# Shaping a nanobody against cellular retinoic acid-binding protein 1

Target, cellular retinoic acid-binding protein 1: MVHADDEIRARLKRSVTLAAGRSFLHGGPAFPHAATMAFNGTWKVDRSENYEKFMEKMGVNMVKRKLAAHDNLKITIEQTGDNFQVKEHSNFRNIEIKFTLGVTFDYSLADGTELTGAWTMEGDTLKGDFTRKDNGKQLTTVRTLQGDELTQSYSYEGVEAKRIFKRS

Starting nanobody (VHH): EVQLVESGGGLVQPGGSLTLSCAASGFTSDNGIMAWYRQAPGKKRELVAAISYGGEIYYMDSVKGRFTISRDNAKNSVYLQMNSLRAEDTAVYYCARIPYKKSSPISWGQGTLVTVSS

This is the structural model for those sequences.
Amino acid sequence: MVHADDEIRARLKRSVTLAAGRSFLHGGPAFPHAATMAFNGTWKVDRSENYEKFMEKMGVNMVKRKLAAHDNLKITIEQTGDNFQVKEHSNFRNIEIKFTLGVTFDYSLADGTELTGAWTMEGDTLKGDFTRKDNGKQLTTVRTLQGDELTQSYSYEGVEAKRIFKRS
Amino acid sequence: EVQLVESGGGLVQPGGSLTLSCAASGFTSDNGIMAWYRQAPGKKRELVAAISYGGEIYYMDSVKGRFTISRDNAKNSVYLQMNSLRAEDTAVYYCARIPYKKSSPISWGQGTLVTVSS
Repeated sequence: MVHADDEIRARLKRSVTLAAGRSFLHGGPAFPHAATMAFNGTWKVDRSENYEKFMEKMGVNMVKRKLAAHDNLKITIEQTGDNFQVKEHSNFRNIEIKFTLGVTFDYSLADGTELTGAWTMEGDTLKGDFTRKDNGKQLTTVRTLQGDELTQSYSYEGVEAKRIFKRS
Repeated sequence: EVQLVESGGGLVQPGGSLTLSCAASGFTSDNGIMAWYRQAPGKKRELVAAISYGGEIYYMDSVKGRFTISRDNAKNSVYLQMNSLRAEDTAVYYCARIPYKKSSPISWGQGTLVTVSS
């Protein structure tokens, strides 16, 4: 089930450090697109930890969870300043998501779960804080980079999970 | 409304083969997952195999290597090729369509009986 996991990650994610006029305590961009483009590129899922339990806690259907275990998800991230465009390519569907750091937006997960929230940049860490519209509960997600690996972490209702992607 | 019609069930000897077919109608824009379930007498319905619109596949362990699921998106059809059938494969087999949106209900066919008996 690429759909639920990827859409959650892709729709909730996306970016980076920002140099671009964004305030990192000094009021101006320290560096142009190169620094804010650290997440840019194409990323392929390599491995996961606790992801099926996370999907189950989110209410993802068992069949979808089983299919997600074999997915070959690829995401392409394009950041320009505070604006992100994220494309997901999977065996389930191809989607495109756009968002701006700090700006609340709505979107629907593959399984129809509706979220509202925003992505923000905290240092080198991209943090997504979202609320499920159907029950009011919080979903927090975090993206970090280490070399050629992008780690997406999730926290929902006491369940922690992560997916690790490699640059491709 | 989506309707699912299974065919291809029947009586077969152990080691034999059958092909189950399921045609979906009612035209839906949701590119849902197609699946085969089965239910033997006195047992819970269990997922046998599933295939996403884009071709990602799951099989239950006991049928891996013996069963093959496929789908034809242009015909809105899904198939289950069952080879090397065993007595424990005896069950009513149900086609199911699992919608993309969780607010939409799963659609089920009426079922087709497969009996594996000497």

The site on the target combines a helix bearing Met62, Val63, Lys64, Lys66 and Leu67, a loop around Asn91, Phe92 and Arg93, and the stretch from Ser108 to Glu114. The starting binder meets it with all three binding loops (CDR1, CDR2 and CDR3) and framework residue Leu47. Numbering is sequential along each chain and follows no antibody scheme.

Nothing here is measured: the structures are computed, and so is every verdict on binding. Each round makes one or more swaps in the current lead, the best design so far, and is judged against it.

## Round 1

What happens when the binder takes p.Gly54Ile in CDR2 together with p.Ile98Val in CDR3?

Prediction: The pair is favored by the calculation and becomes the current lead. Gly54 makes a backbone hydrogen bond to target Asn91, whereas Ile54 lays a nonpolar side chain against Asn91 and Phe92. Val98 keeps the contact with target Val63. Binder Glu56 loses its contact with target His70, and binder Lys102 its backbone bond to target Asp111. The added packing plausibly outweighs these losses, but this round cannot separate the two swaps.

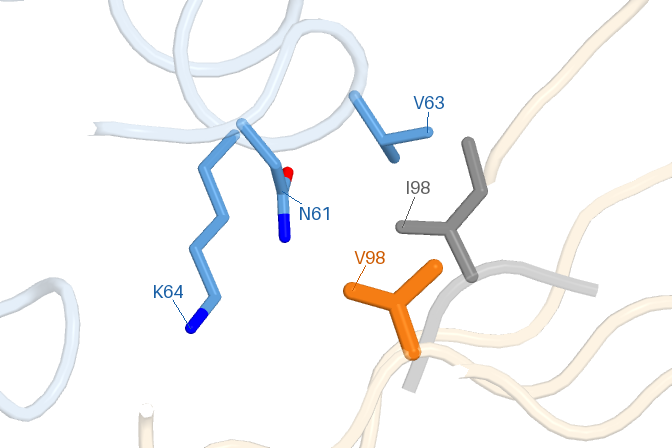
The p.Ile98Val swap, with the old side chain gray, the new one orange, and target Asn61, Val63 and Lys64 blue. Each close-up shows one of several predicted models, with close polar atoms joined by dashes; the text goes by what most predictions agree on, which may be fewer bonds.

## Round 2

How does p.Val98Thr in CDR3 fare?

Prediction: The calculation strongly disfavors it. Val98 rests against target Val63, while the threonine variant cannot be placed reliably on the target. The two side chains are nearly the same shape, so the likely cost is putting a hydroxyl where a methyl suits a nonpolar neighbor.

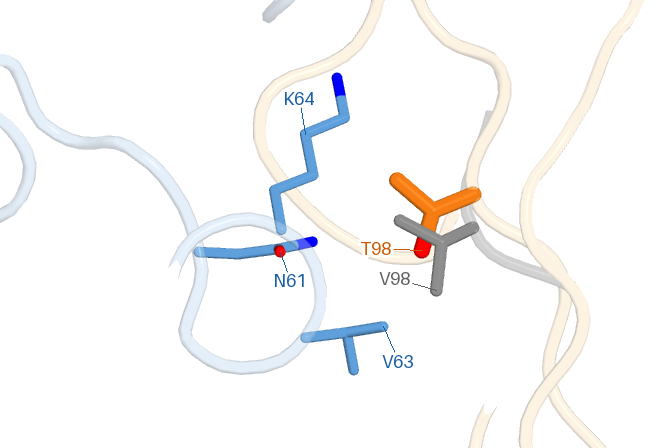
The p.Val98Thr swap beside target Asn61, Val63 and Lys64.

## Round 3

What does p.Tyr58Phe do in CDR2?

Prediction: The result is about level, so the lead keeps Tyr58. Either ring lies against target Lys66, which suggests that the tyrosine hydroxyl adds little.

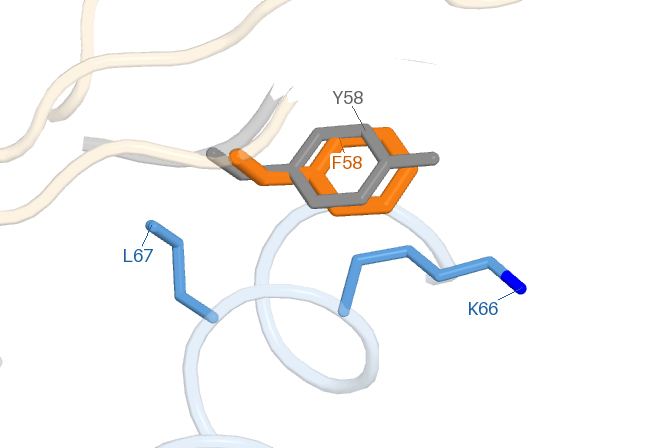
The p.Tyr58Phe swap with target Lys66 and Leu67.

## Round 4

What follows from combining p.Tyr53Asn and p.Tyr58Asp in CDR2?

Prediction: This combination is disfavored. Position 53 has no consistent target contact before or after. At 58, the ring's contact with target Lys66 disappears and the binder sits differently, with Asp58 touching target Val63, hydrogen bonding to Asn61 and forming a salt bridge with Lys64. New polar bonds in a changed pose need not mean a better design, though the blame cannot be assigned to one swap here.

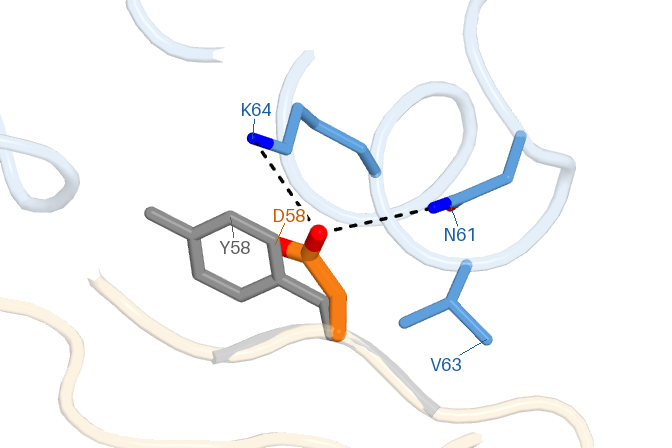
The p.Tyr58Asp swap near target Asn61, Val63 and Lys64, with the old binder laid onto the new pose.

## Round 5

Where does p.Ile54Tyr in CDR2 leave the design?

Prediction: It is neither favored nor disfavored, and Ile54 stays. Isoleucine contacts target Asn91 and Phe92, while tyrosine contacts Phe92 and Arg93. This loop seems to accept either a branched or an aromatic side chain against Phe92.

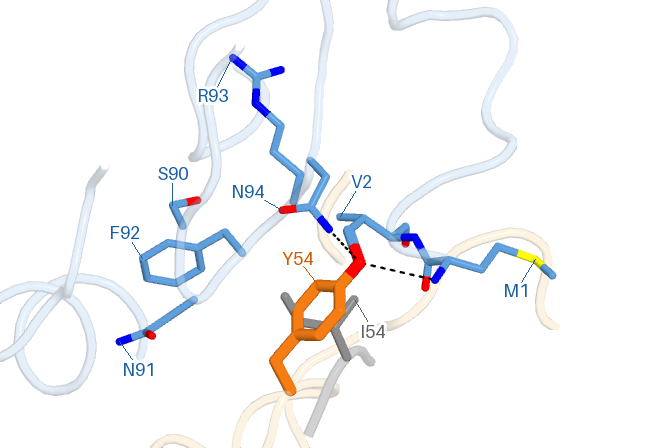
The p.Ile54Tyr swap with target residues including Asn91, Phe92 and Arg93.

## Round 6

What does p.Tyr58Asp do on its own?

Prediction: Alone, it is heavily disfavored. The ring that lies along target Lys66 is gone, and no dependable binding pose emerges. Aspartate might look like a natural partner for lysine, but much of a lysine is hydrocarbon. Since phenylalanine serves as well as tyrosine, a broad packing surface probably matters more here than an opposite charge.

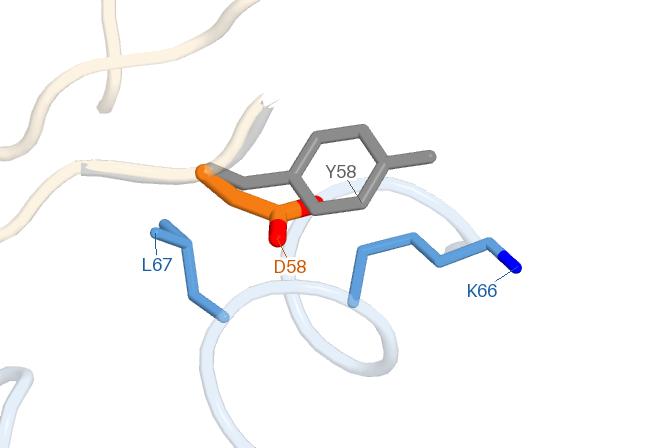
The p.Tyr58Asp variant laid onto the earlier pose, beside target Lys66 and Leu67.

## Round 7

How does the design respond to p.Ile33Trp in CDR1?

Prediction: The swap is disfavored by a wide margin. Ile33 nestles against Val63, Lys64 and Leu67 of the target helix, and with tryptophan the binder's placement becomes uncertain. The large indole is probably too bulky for this space.

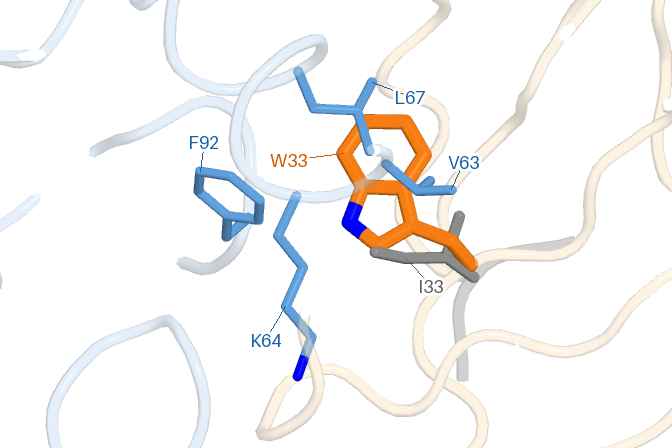
The p.Ile33Trp variant laid onto the earlier pose, with target Val63, Lys64, Leu67 and Phe92.

## Round 8

What comes of pairing p.Pro99Gln with p.Tyr100Leu in CDR3?

Prediction: The calculation disfavors the pair. Both positions keep their backbone hydrogen bonds to target Lys64. Leucine, however, loses the tyrosine's hydrogen bonds to target Arg93 and the Leu109 backbone, along with its packing against Ala110 and Gly112. Those losses are a plausible cause, although removing proline may also loosen the loop.

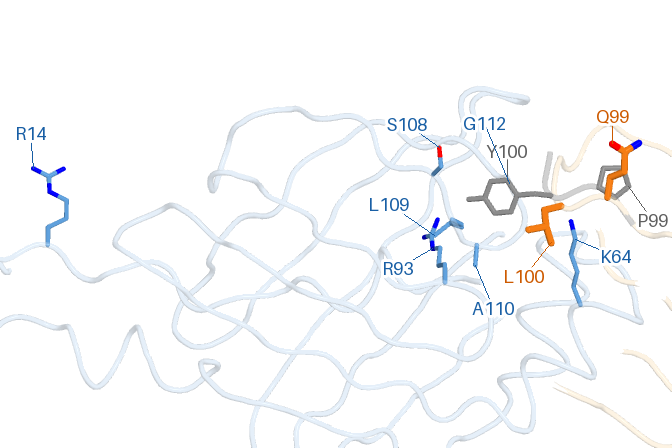
The p.Pro99Gln and p.Tyr100Leu swaps with target residues including Lys64, Arg93, Leu109, Ala110 and Gly112.

## Round 9

What is the effect of p.Tyr53Lys in CDR2?

Prediction: The calculation is essentially indifferent, and Tyr53 is retained. Neither side chain holds a lasting contact with the target, which may explain why so large a chemical change matters so little.

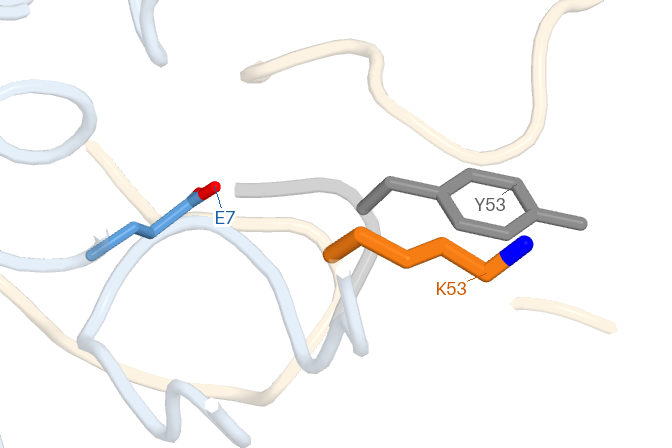
The p.Tyr53Lys swap, shown with target Glu7.

## Round 10

How does p.Lys102Pro in CDR3 compare with the current lead?

Prediction: Proline is favored and is carried forward. Lys102 makes a salt bridge with target Asp111 and hydrogen bonds to Thr113 and the Met58 backbone, but it also sits near the positive charge of target Arg132. Pro102 instead rests on target Gly112. Elsewhere, binder Ala50 gains contact with target Leu67, and binder Ile33 loses contact with Val63. Relief from charge repulsion, a stiffer loop, or both may repay the lost polar bonds.

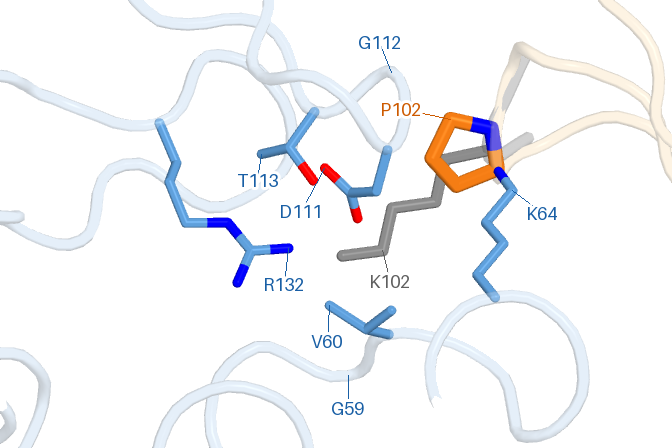
The p.Lys102Pro swap with target residues including Asp111, Gly112, Thr113 and Arg132.

## Round 11

What happens with p.Tyr100Asn in CDR3?

Prediction: It is strongly disfavored. Asn100 keeps only the backbone bond to target Lys64, giving up hydrogen bonds to Arg93 and the Leu109 backbone and packing against Arg93 and Gly112. Binder Ile33, Ala50 and Ile54 also lose touch with target Phe92, Leu67 and Arg93, respectively. Like leucine earlier, asparagine seems unable to replace a long ring with a polar tip.

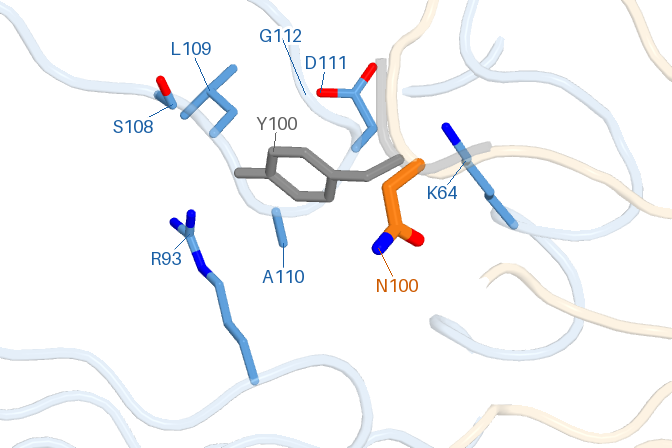
The p.Tyr100Asn swap with target Lys64, Arg93 and Ser108 through Gly112.

## Round 12

How does p.Tyr58Asp fare now that the lead carries Pro102?

Prediction: Again the calculation disfavors it by a large margin. The ring's contact with target Lys66 gives way to a different pose, in which Asp58 touches target Val63 and Lys64 and forms a salt bridge with the latter. That charge pair apparently cannot make up for the original arrangement.

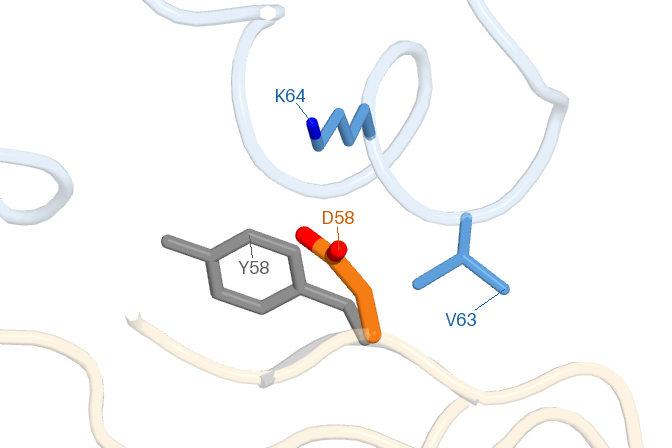
The p.Tyr58Asp swap near target Val63 and Lys64, with the old binder laid onto the new pose.

## Round 13

What does p.Ile33Val do in CDR1?

Prediction: The calculation favors it, giving a new current lead. Ile33 touches target Lys64, Leu67 and Phe92, and valine, one carbon smaller, keeps the last two. Binder Ser52 gains contact with target Phe92, and binder Tyr100 with target Asp111. The smaller side chain may let neighboring loops settle closer.

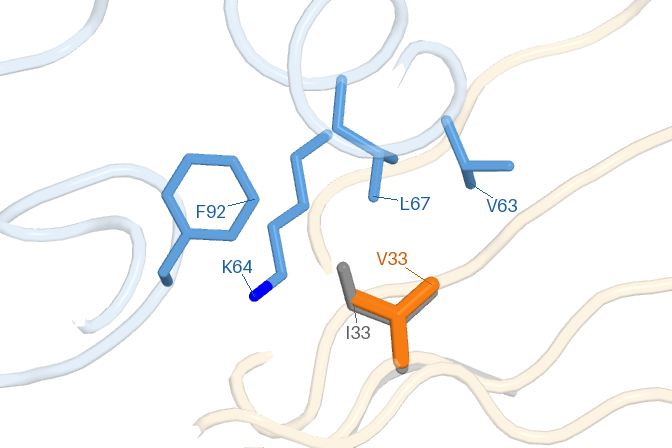
The p.Ile33Val swap among target Val63, Lys64, Leu67 and Phe92.

## Round 14

What follows when p.Ile54Gly restores the starting residue in CDR2?

Prediction: The reversal is sharply disfavored. Ile54 covers target Asn91, Phe92 and Arg93, while glycine offers just a backbone hydrogen bond to Asn91. Binder Glu56 also gains a bond to Asn91, but binder Val33 loses target Phe92. This single swap shows that Ile54 matters in the current lead, probably through packing that tyrosine could also supply in round 5.

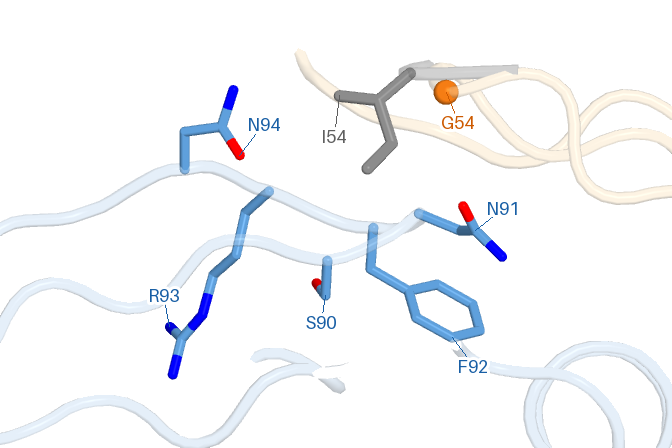
The p.Ile54Gly swap beside target Ser90 through Asn94.

## Round 15

Where does p.Val33Met in CDR1 leave the design?

Prediction: Methionine is heavily disfavored. It keeps valine's contact with target Leu67 but trades Phe92 for Lys64. Binder Ile54 loses target Arg93, while binder Tyr37 gains target Val63. Taken with the isoleucine and tryptophan results, this suggests a space suited to a compact side chain, where being hydrophobic is not enough.

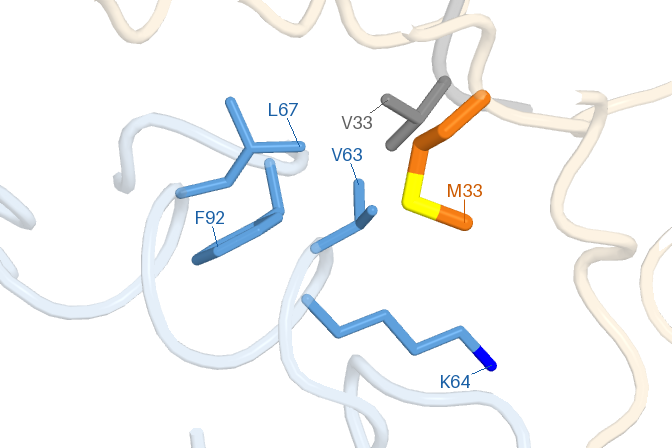
The p.Val33Met swap with target Val63, Lys64, Leu67 and Phe92.

## Round 16

What is the effect of p.Ile57Asn in CDR2?

Prediction: The swap is disfavored, and Ile57 remains. Both residues only graze target Leu67. Binder Tyr37, Leu47 and Val98 gain contacts with target Val63, Lys66 and Lys64, respectively, while binder Tyr100 loses target Asp111. These contacts do not clearly explain the result.

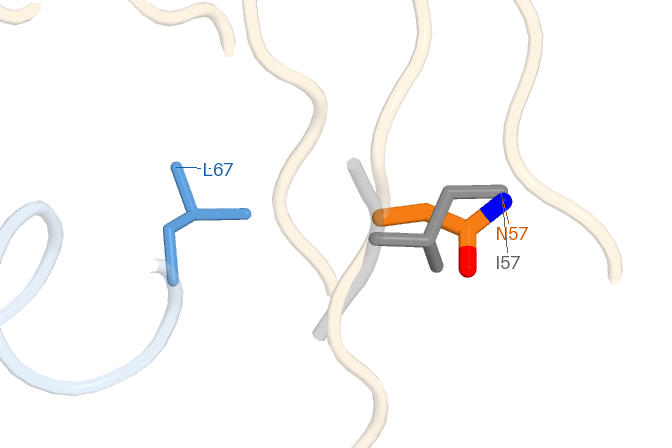
The p.Ile57Asn swap next to target Leu67.

## Which design comes out ahead?

The best design carries p.Ile33Val, p.Gly54Ile, p.Ile98Val and p.Lys102Pro. The calculation strongly favors it over the start, and its interface is predicted with confidence.

Final nanobody: EVQLVESGGGLVQPGGSLTLSCAASGFTSDNGVMAWYRQAPGKKRELVAAISYIGEIYYMDSVKGRFTISRDNAKNSVYLQMNSLRAEDTAVYYCARVPYKPSSPISWGQGTLVTVSS

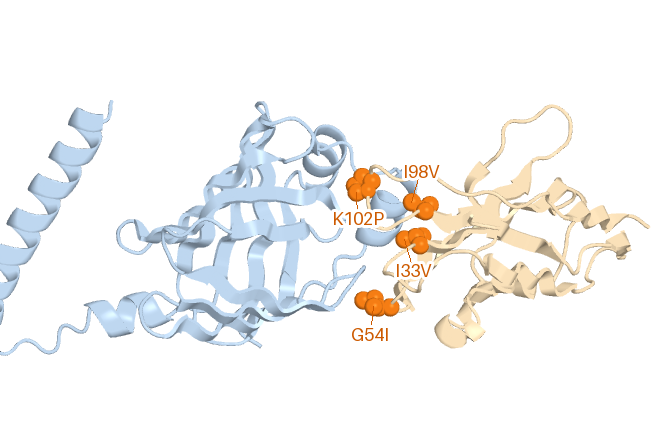
The whole final complex, with the target pale blue, the binder pale orange, and side chains that differ from the start as orange spheres.

## What does this target want from a binder?

Along the target helix, the predictions favor well-fitted nonpolar surfaces: a compact valine at binder position 33 against Leu67 and nearby Phe92, a nonpolar residue at 98 against Val63, and an aromatic ring at 58 against Lys66. Binder Leu47 and Ala50 add helix contacts, though neither is varied.

At the target's Phe92 loop, they favor a substantial side chain at binder position 54, either isoleucine or tyrosine. In CDR3, they favor Tyr100, which links target Arg93 to the Leu109 to Gly112 stretch, and proline over lysine at 102. The backbone at binder positions 99 and 100 holds target Lys64.

The predictions argue against long or bulky residues at 33, glycine at 54, aspartate at 58, threonine at 98 and shorter replacements for Tyr100. Position 53 tolerates lysine, yet asparagine at 57 is disfavored, so sparse contact does not guarantee freedom to change. At both 58 and 102, the modelled preference is for a side chain that packs, even when the alternative offers a salt bridge.